# Designing a minibinder for a tail assembly chaperone

The target is a tail assembly chaperone, or possibly one domain of it. The site is largely helical, with a mix of nonpolar and charged side chains, and takes in neighbouring loops and a short strand.

Target sequence: MMNFEGIQDLGGASAQNETQAPEEKVVNLEEQKKKRQPFAYWNVGGRSFRMKLKASGIGRLENKYRQNLMNMIDDIPPLSVMLTIIQEAMSPWEHGIDYQDVQKLYDAWIDEGNSQLELYQKILIPLMVVSGFLPEKTAASLLEEIENA

The binder has 64 residues and meets the site with four strands. Its starting sequence: SLRLRLLAVKMKYVEVDGKDYAVVTQLFRANDGDYYIFTTVIYIDDDGNYWFADAKIKYIPKPQ

The predicted pose of the binder on its target:
């Protein structure tokens, strides 16, 4: 049962210096908005790729898959869906990047010792958050019950 | 073959030692009935850029 208490551990082993019971506090959103053009990045193949979903990219994704973006990420999507989302997010800054280019980057991601699941967690989730997706959804009380067990 | 269905997600912002983070917690149910809790920690730098900081996946087998 102690193995299932890991939710309180905000990944301290990898994040370094995080406490076991991190203090929850109001984020200074005003300071963040004043200083920055917030992006997420994909570091792969010795390069750093800037990512954010703009409205035009969101529209193309939703039109292609005939569902809204939130529904596309409710489950862990197939690799092809993840790479298409990433392609759209990179395209404002990587002119002419096509899907095959992103596939080559994914092959490099794997060769560097990463996995498809890590693409979801390390790349897609931060991209979704910075792009304004992942609002609190259904069954938050259920999640809290499991975390408190 | 393992398919995960998202049942719940929450996100909160926290500050630890003067650094800002976003913490995303997702509860999945697998197609075999087991549960997984994904925790993703995102560092938010002084410029407001988001960087992956850490992840944990907790496996919770269903009761027999």

All structures and binding effects here are computed predictions, and none has been measured. Each candidate mutates the best design so far and is compared with it. Mutated positions always belong to the binder.

1. What does E15->Q + D17->Y + T40->Y + I57->L do? Predicted affinity is about the same, so the starting design stays. In strand 3, Y40 still lies against target Q121 and I125 but lacks the threonine's hydrogen bond to Q121. L57 lets go of target L117, and positions 15 and 17 make no lasting contact. The binder shifts, trading some other contacts, so neither lost interaction looks essential.

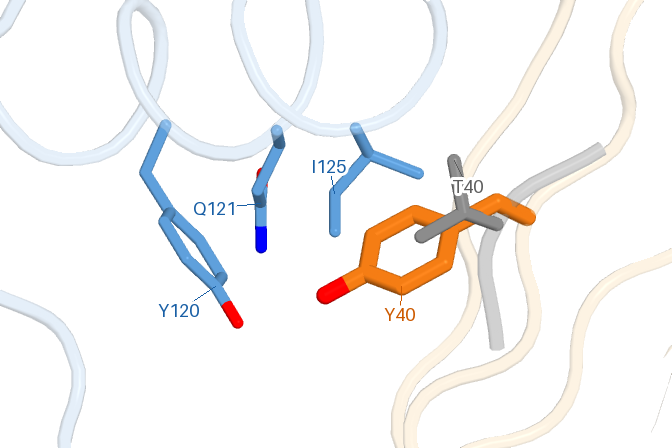
T40->Y beside target Y120, Q121 and I125, with the old side chain gray, the new one orange and target residues blue, as in all the close-ups. Each close-up shows one of several predicted models, with close polar atoms joined by dashes; some don't hold up in repeat predictions, and the text doesn't count them.

2. How does L4->P + E15->Q fare? It comes out level in the prediction and is not kept. Proline in strand 1 rests against target I76 as leucine did, suggesting that its nonpolar ring is an adequate substitute. Q15 only grazes the target.

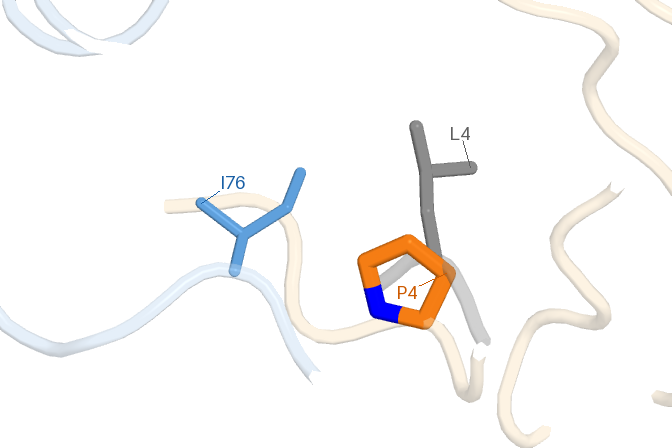
L4->P next to target I76.

3. What about L4->G? This is predicted to diminish binding, and L4 stays. Glycine loses target I76 and merely brushes D75 as the binder moves. Since leucine and proline both reach I76, the likely requirement is some nonpolar side chain to cover it.

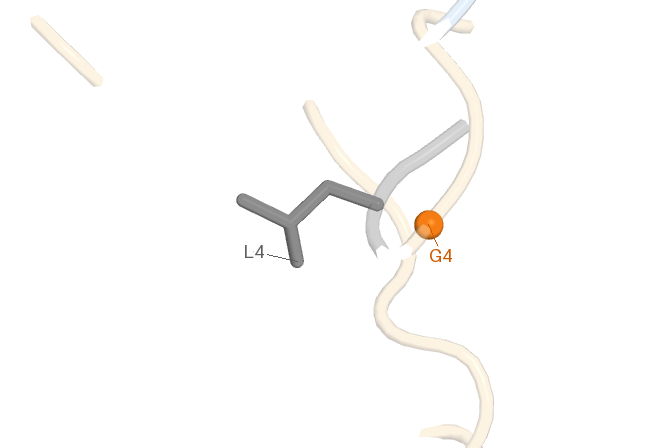
L4->G, with the old binder laid onto the new pose and no target residue close enough to draw.

4. Does A53->Y change anything? The score hardly moves, and the mutation is dropped. In strand 4, alanine only skims target S14, and the much larger tyrosine finds no stable partner. Binder I57 again slips off target L117 at no apparent cost.

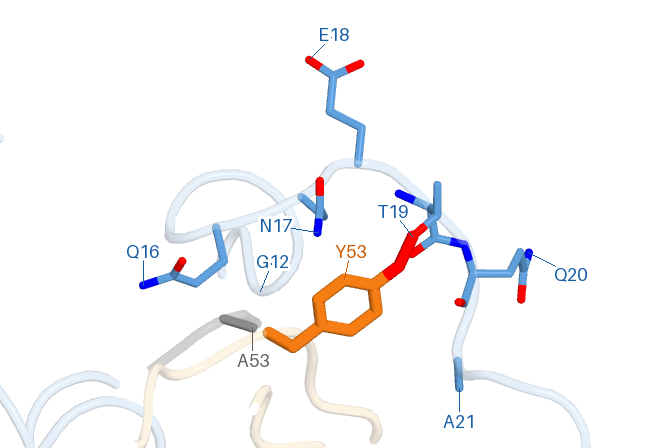
A53->Y near target G12 and Q16 through A21.

5. What comes of R5->E + Y13->F + L27->E + D45->N? The candidate is inferior by the score and is set aside. In strand 2, L27 lies against target L142 and I146, whereas E27 keeps only L142. A charge on this greasy patch is a plausible cost, but so is placing E5 near the target's acidic D74 and D75. F13 gains contact with target E136, and N45 stays clear of the interface.

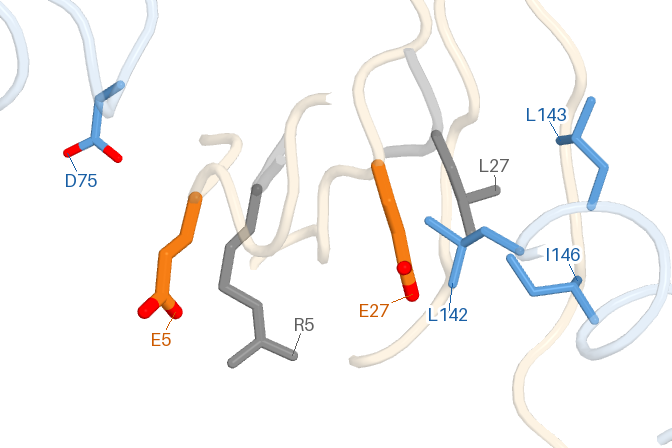
L27->E and R5->E with target D75, L142, L143 and I146.

6. How does K12->E + E15->K + K56->D + K58->R compare? Predicted binding is essentially unchanged, so nothing carries forward. These positions touch the target faintly or not at all, before and after, which probably explains why even charge reversals matter little.

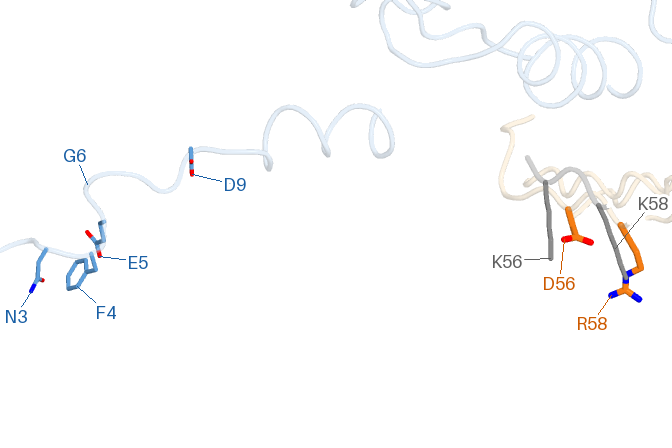
K56->D and K58->R near target N3, F4, E5, G6 and D9.

7. What is the effect of K10->R? The prediction is a tie, and lysine stays. K10 in strand 1 rests on target L143 and forms a salt bridge with E147. Arginine keeps L143 and adds target A140 but gives up the bridge, apparently an even trade.

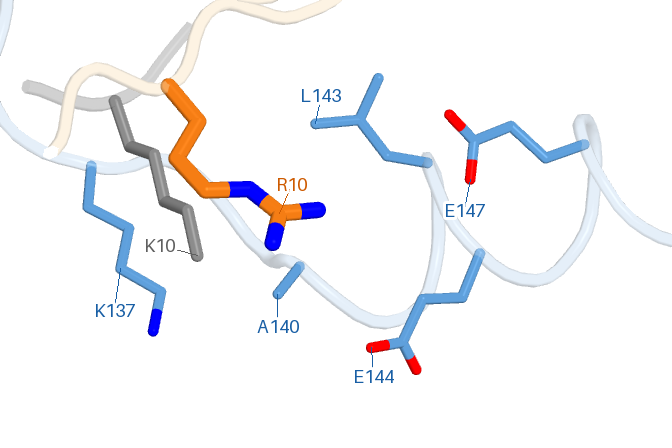
K10->R among target K137, A140, L143, E144 and E147.

8. Where does F38->K + D54->M land? It is predicted to bind worse and is discarded. The F38 ring in strand 3 nestles among target I76, L117, Y120 and Q121, while lysine retains only Q121. Binder T39 also loses its backbone hydrogen bond to Q121. Position 54 is marginal in either form, so removing the ring from a largely nonpolar cluster is the likelier cause, though it is not tested alone.

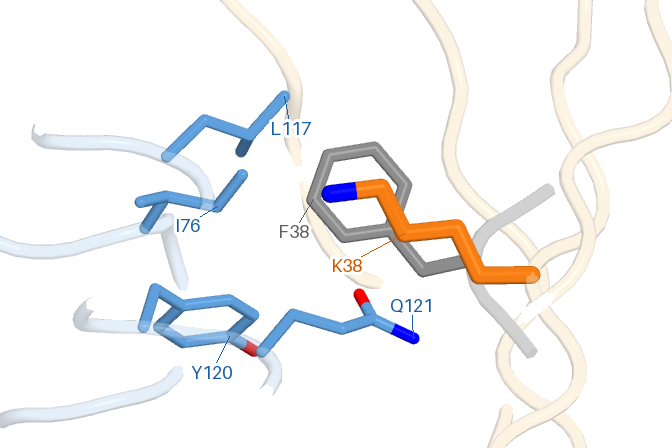
F38->K with target I76, L117, Y120 and Q121.

9. Does K12->D matter? Predicted affinity holds steady, and the mutation is not adopted. Neither side chain engages the target consistently, in keeping with the tolerance for glutamate in candidate 6.

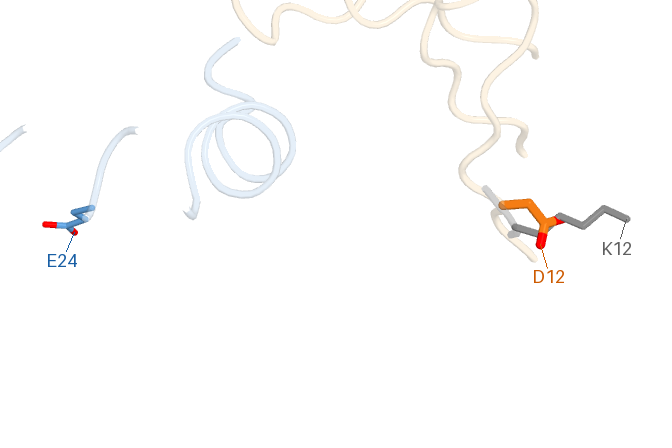
K12->D near target E24.

10. What happens with D54->T + I60->M? It comes out far behind in the prediction and is rejected. The variant cannot be placed reliably on the target. Both original strand 4 residues make only glancing contact, D54 with target L10 to G12 and I60 with I146, so the contacts do not explain the drop.

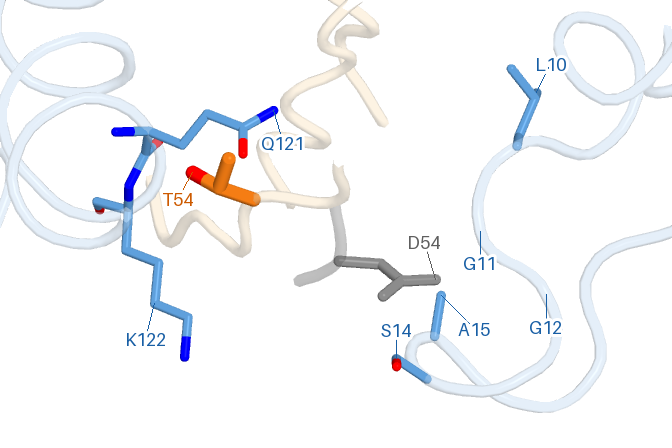
D54->T, with the variant laid onto the earlier design's pose, near target L10, G11, G12, S14, A15, Q121 and K122.

11. What does A55->K do? It is predicted to boost binding and becomes the best design so far. Alanine in strand 4 touches only target Q121, while lysine also reaches E118. A long, positive side chain beside that acid probably accounts for the gain, which comes even though binder I57 leaves target L117.

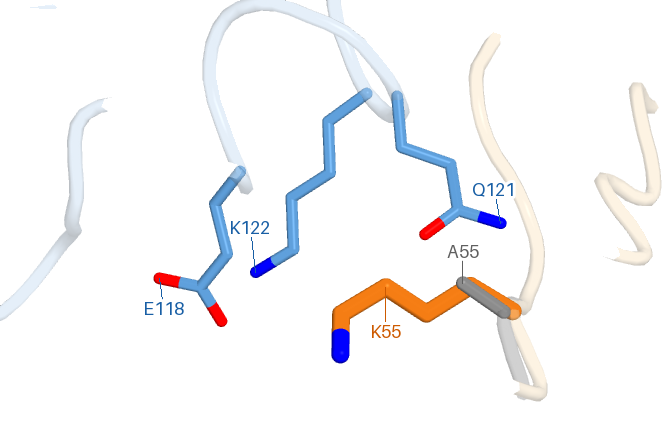
A55->K with target E118, Q121 and K122.

12. How does F28->P + Y50->A + F52->M + K55->H perform? Predicted affinity is much lower, so all four are dropped. P28 keeps target I76 but loses Y120. A50 preserves the backbone hydrogen bond to target F39 but no longer covers V129 and V130. M52 still meets target K122, while H55 loses E118. Stripping aromatic rings from nonpolar surfaces and undoing the lysine's reach could each contribute.

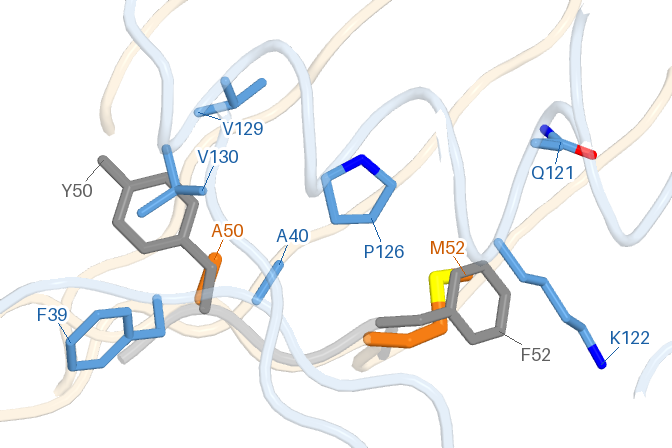
Y50->A and F52->M with target F39, A40, Q121, K122, P126, V129 and V130.

13. What about L6->M + D47->E + N49->D + W51->H? This set is superior by the score, and all four carry forward. Loop residue 47 goes from grazing target R36 to forming a salt bridge with it. In strand 4, D49 keeps the hydrogen bond to the target's F39 backbone, adds one to Y41 and also pairs with R36. M6 and H51 preserve their predecessors' contacts with target D74 and Y41, respectively. Acids around the arginine are the likeliest explanation, although no mutation is isolated.

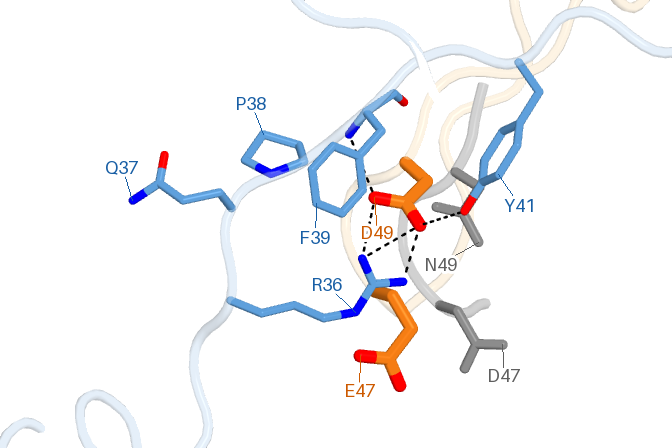
N49->D and D47->E beside target R36, Q37, P38, F39 and Y41.

14. Does K12->E + V41->I + K56->D + K58->R make a difference? It is predicted to bind about equally well and is not kept. D56 gains a backbone hydrogen bond to target Q121 with no evident net benefit, and the other positions remain out of steady contact.

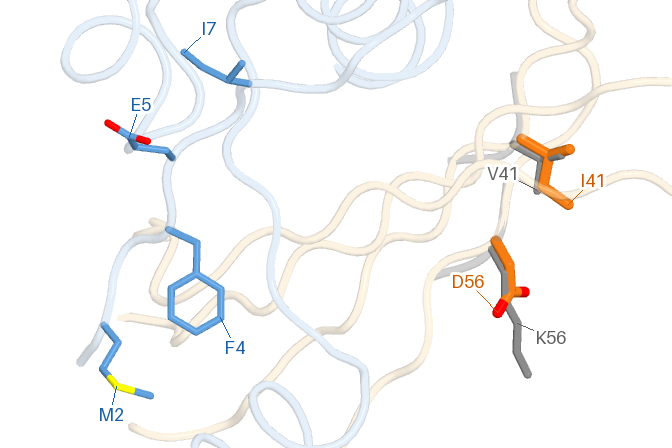
K56->D and V41->I near target M2, F4, E5 and I7.

15. What follows from L7->Q + V14->F + Y21->A + I60->T? The candidate is far inferior by the score and is discarded, with no dependable model of the complex. The original residues hardly engage the target, so lost contacts offer no explanation. The binder's own fold may suffer, and both candidates that replace I60 fall sharply, but each includes other mutations.

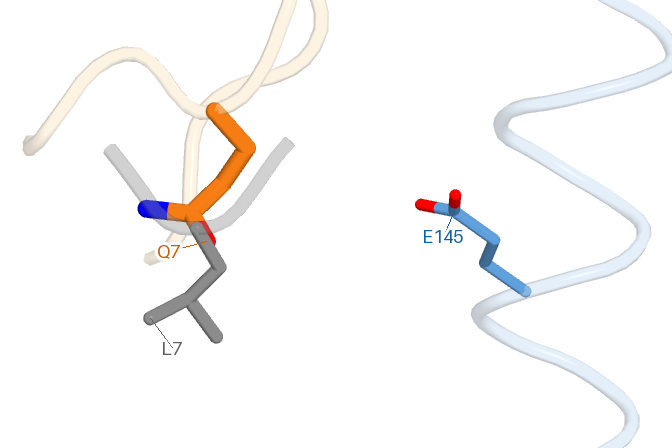
L7->Q near target E145.

16. How does M11->I + Y50->F turn out? Predicted affinity is higher, making this the best design so far. In strand 1, I11 keeps target V129 and adds L134. F50 holds the tyrosine's contacts with target A40, V129 and V130, along with the backbone bond to F39. A branched side chain and a ring without a hydroxyl may both suit this nonpolar patch, and their contributions cannot be separated.

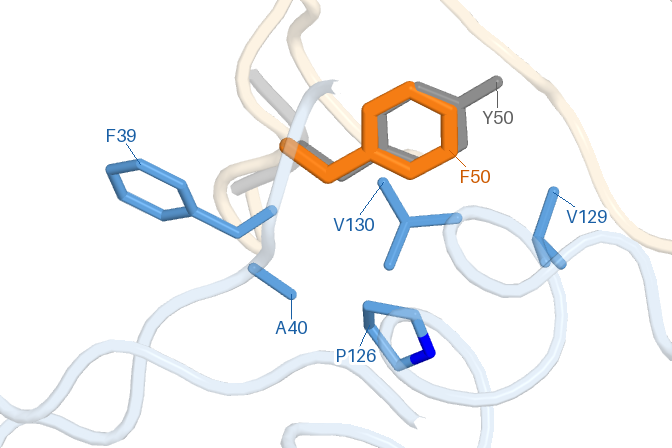
Y50->F with target F39, A40, P126, V129 and V130.

17. What does K10->E + F28->N + E47->Y + D49->E bring? It is predicted to bind much worse and is rejected. N28 abandons target I76 and Y120, and E10 loses L143 and E147. E49 keeps target Y41 but loses both the R36 salt bridge and the F39 hydrogen bond, perhaps because it is too long. Y47 makes no lasting contact, though E47 only brushes R36 in the best design so far. The penalty may be shared among several losses.

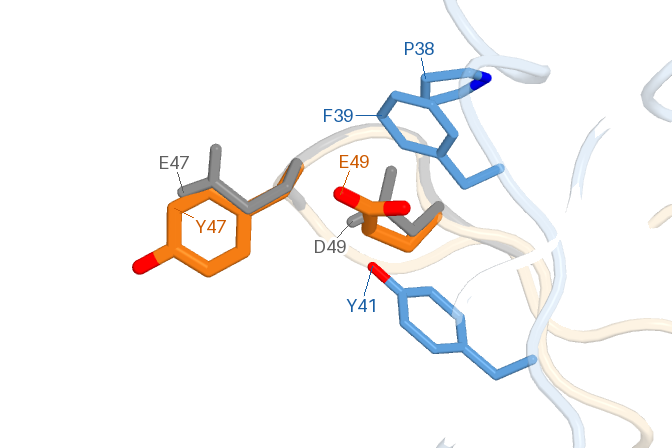
D49->E and E47->Y near target P38, F39 and Y41, with the old binder laid onto the new pose.

18. What does K10->Q do? The prediction shows no real change, and lysine stays. Glutamine gives up target L143 and E147 and only skims E136 in a shifted pose. Together with the arginine result, this suggests that the E147 salt bridge is dispensable.

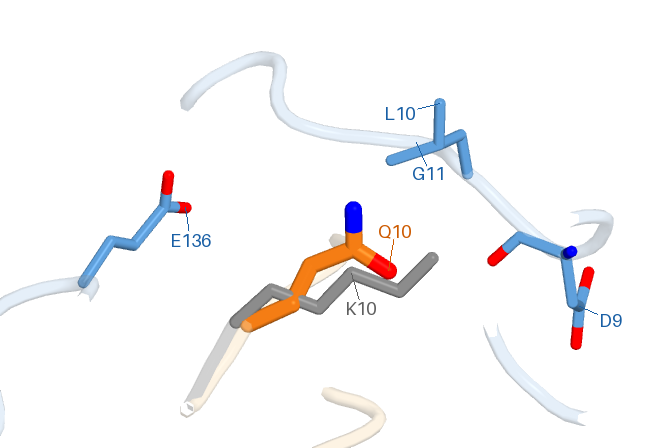
K10->Q near target D9, L10, G11 and E136, with the old binder laid onto the new pose.

The overall best is candidate 16, which carries L6->M + M11->I + D47->E + N49->D + Y50->F + W51->H + A55->K. It comes out far ahead of the start in the prediction, and its interface is modelled with confidence.

Final sequence: SLRLRMLAVKIKYVEVDGKDYAVVTQLFRANDGDYYIFTTVIYIDDEGDFHFADKKIKYIPKPQ

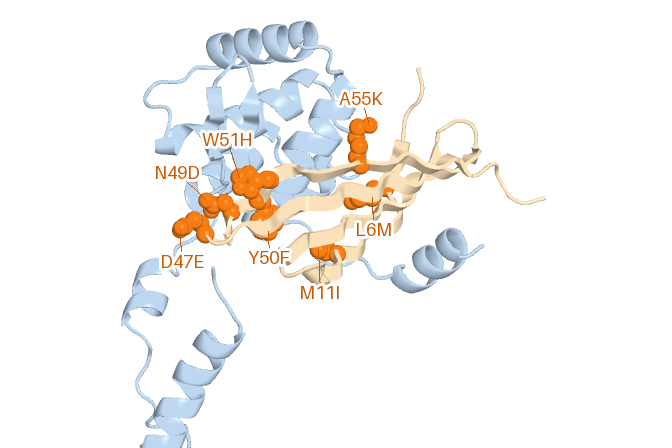
The whole final complex, with the target pale blue, the binder pale orange and side chains that differ from the start as orange spheres.

So what does this target want? The predictions favor nonpolar coverage: binder L4, F28 and F38 around target I76, with the two rings also meeting Y120; L27 against target L142 and I146; and I11, I42 and F50 around target V129. Backbone hydrogen bonds from binder positions 6 and 50 to target D74 and F39 accompany that packing.

They also favor well-placed charges. Binder K55 forms a salt bridge with target E118 in the final model and is the only improvement shown by a single mutation. The short acid D49 links target R36, F39 and Y41. Charge seems to matter little at binder positions 12, 15 and 56, and position 10 accepts arginine or glutamine.

The predictions argue against glycine at binder position 4. Less directly, because these mutations come in groups, they discourage charged or polar residues at 27, 28 and 38, losing the ring at 50, and lengthening D49. They also suggest care with residues such as binder I60, since mutations with little target contact can still accompany a large predicted loss.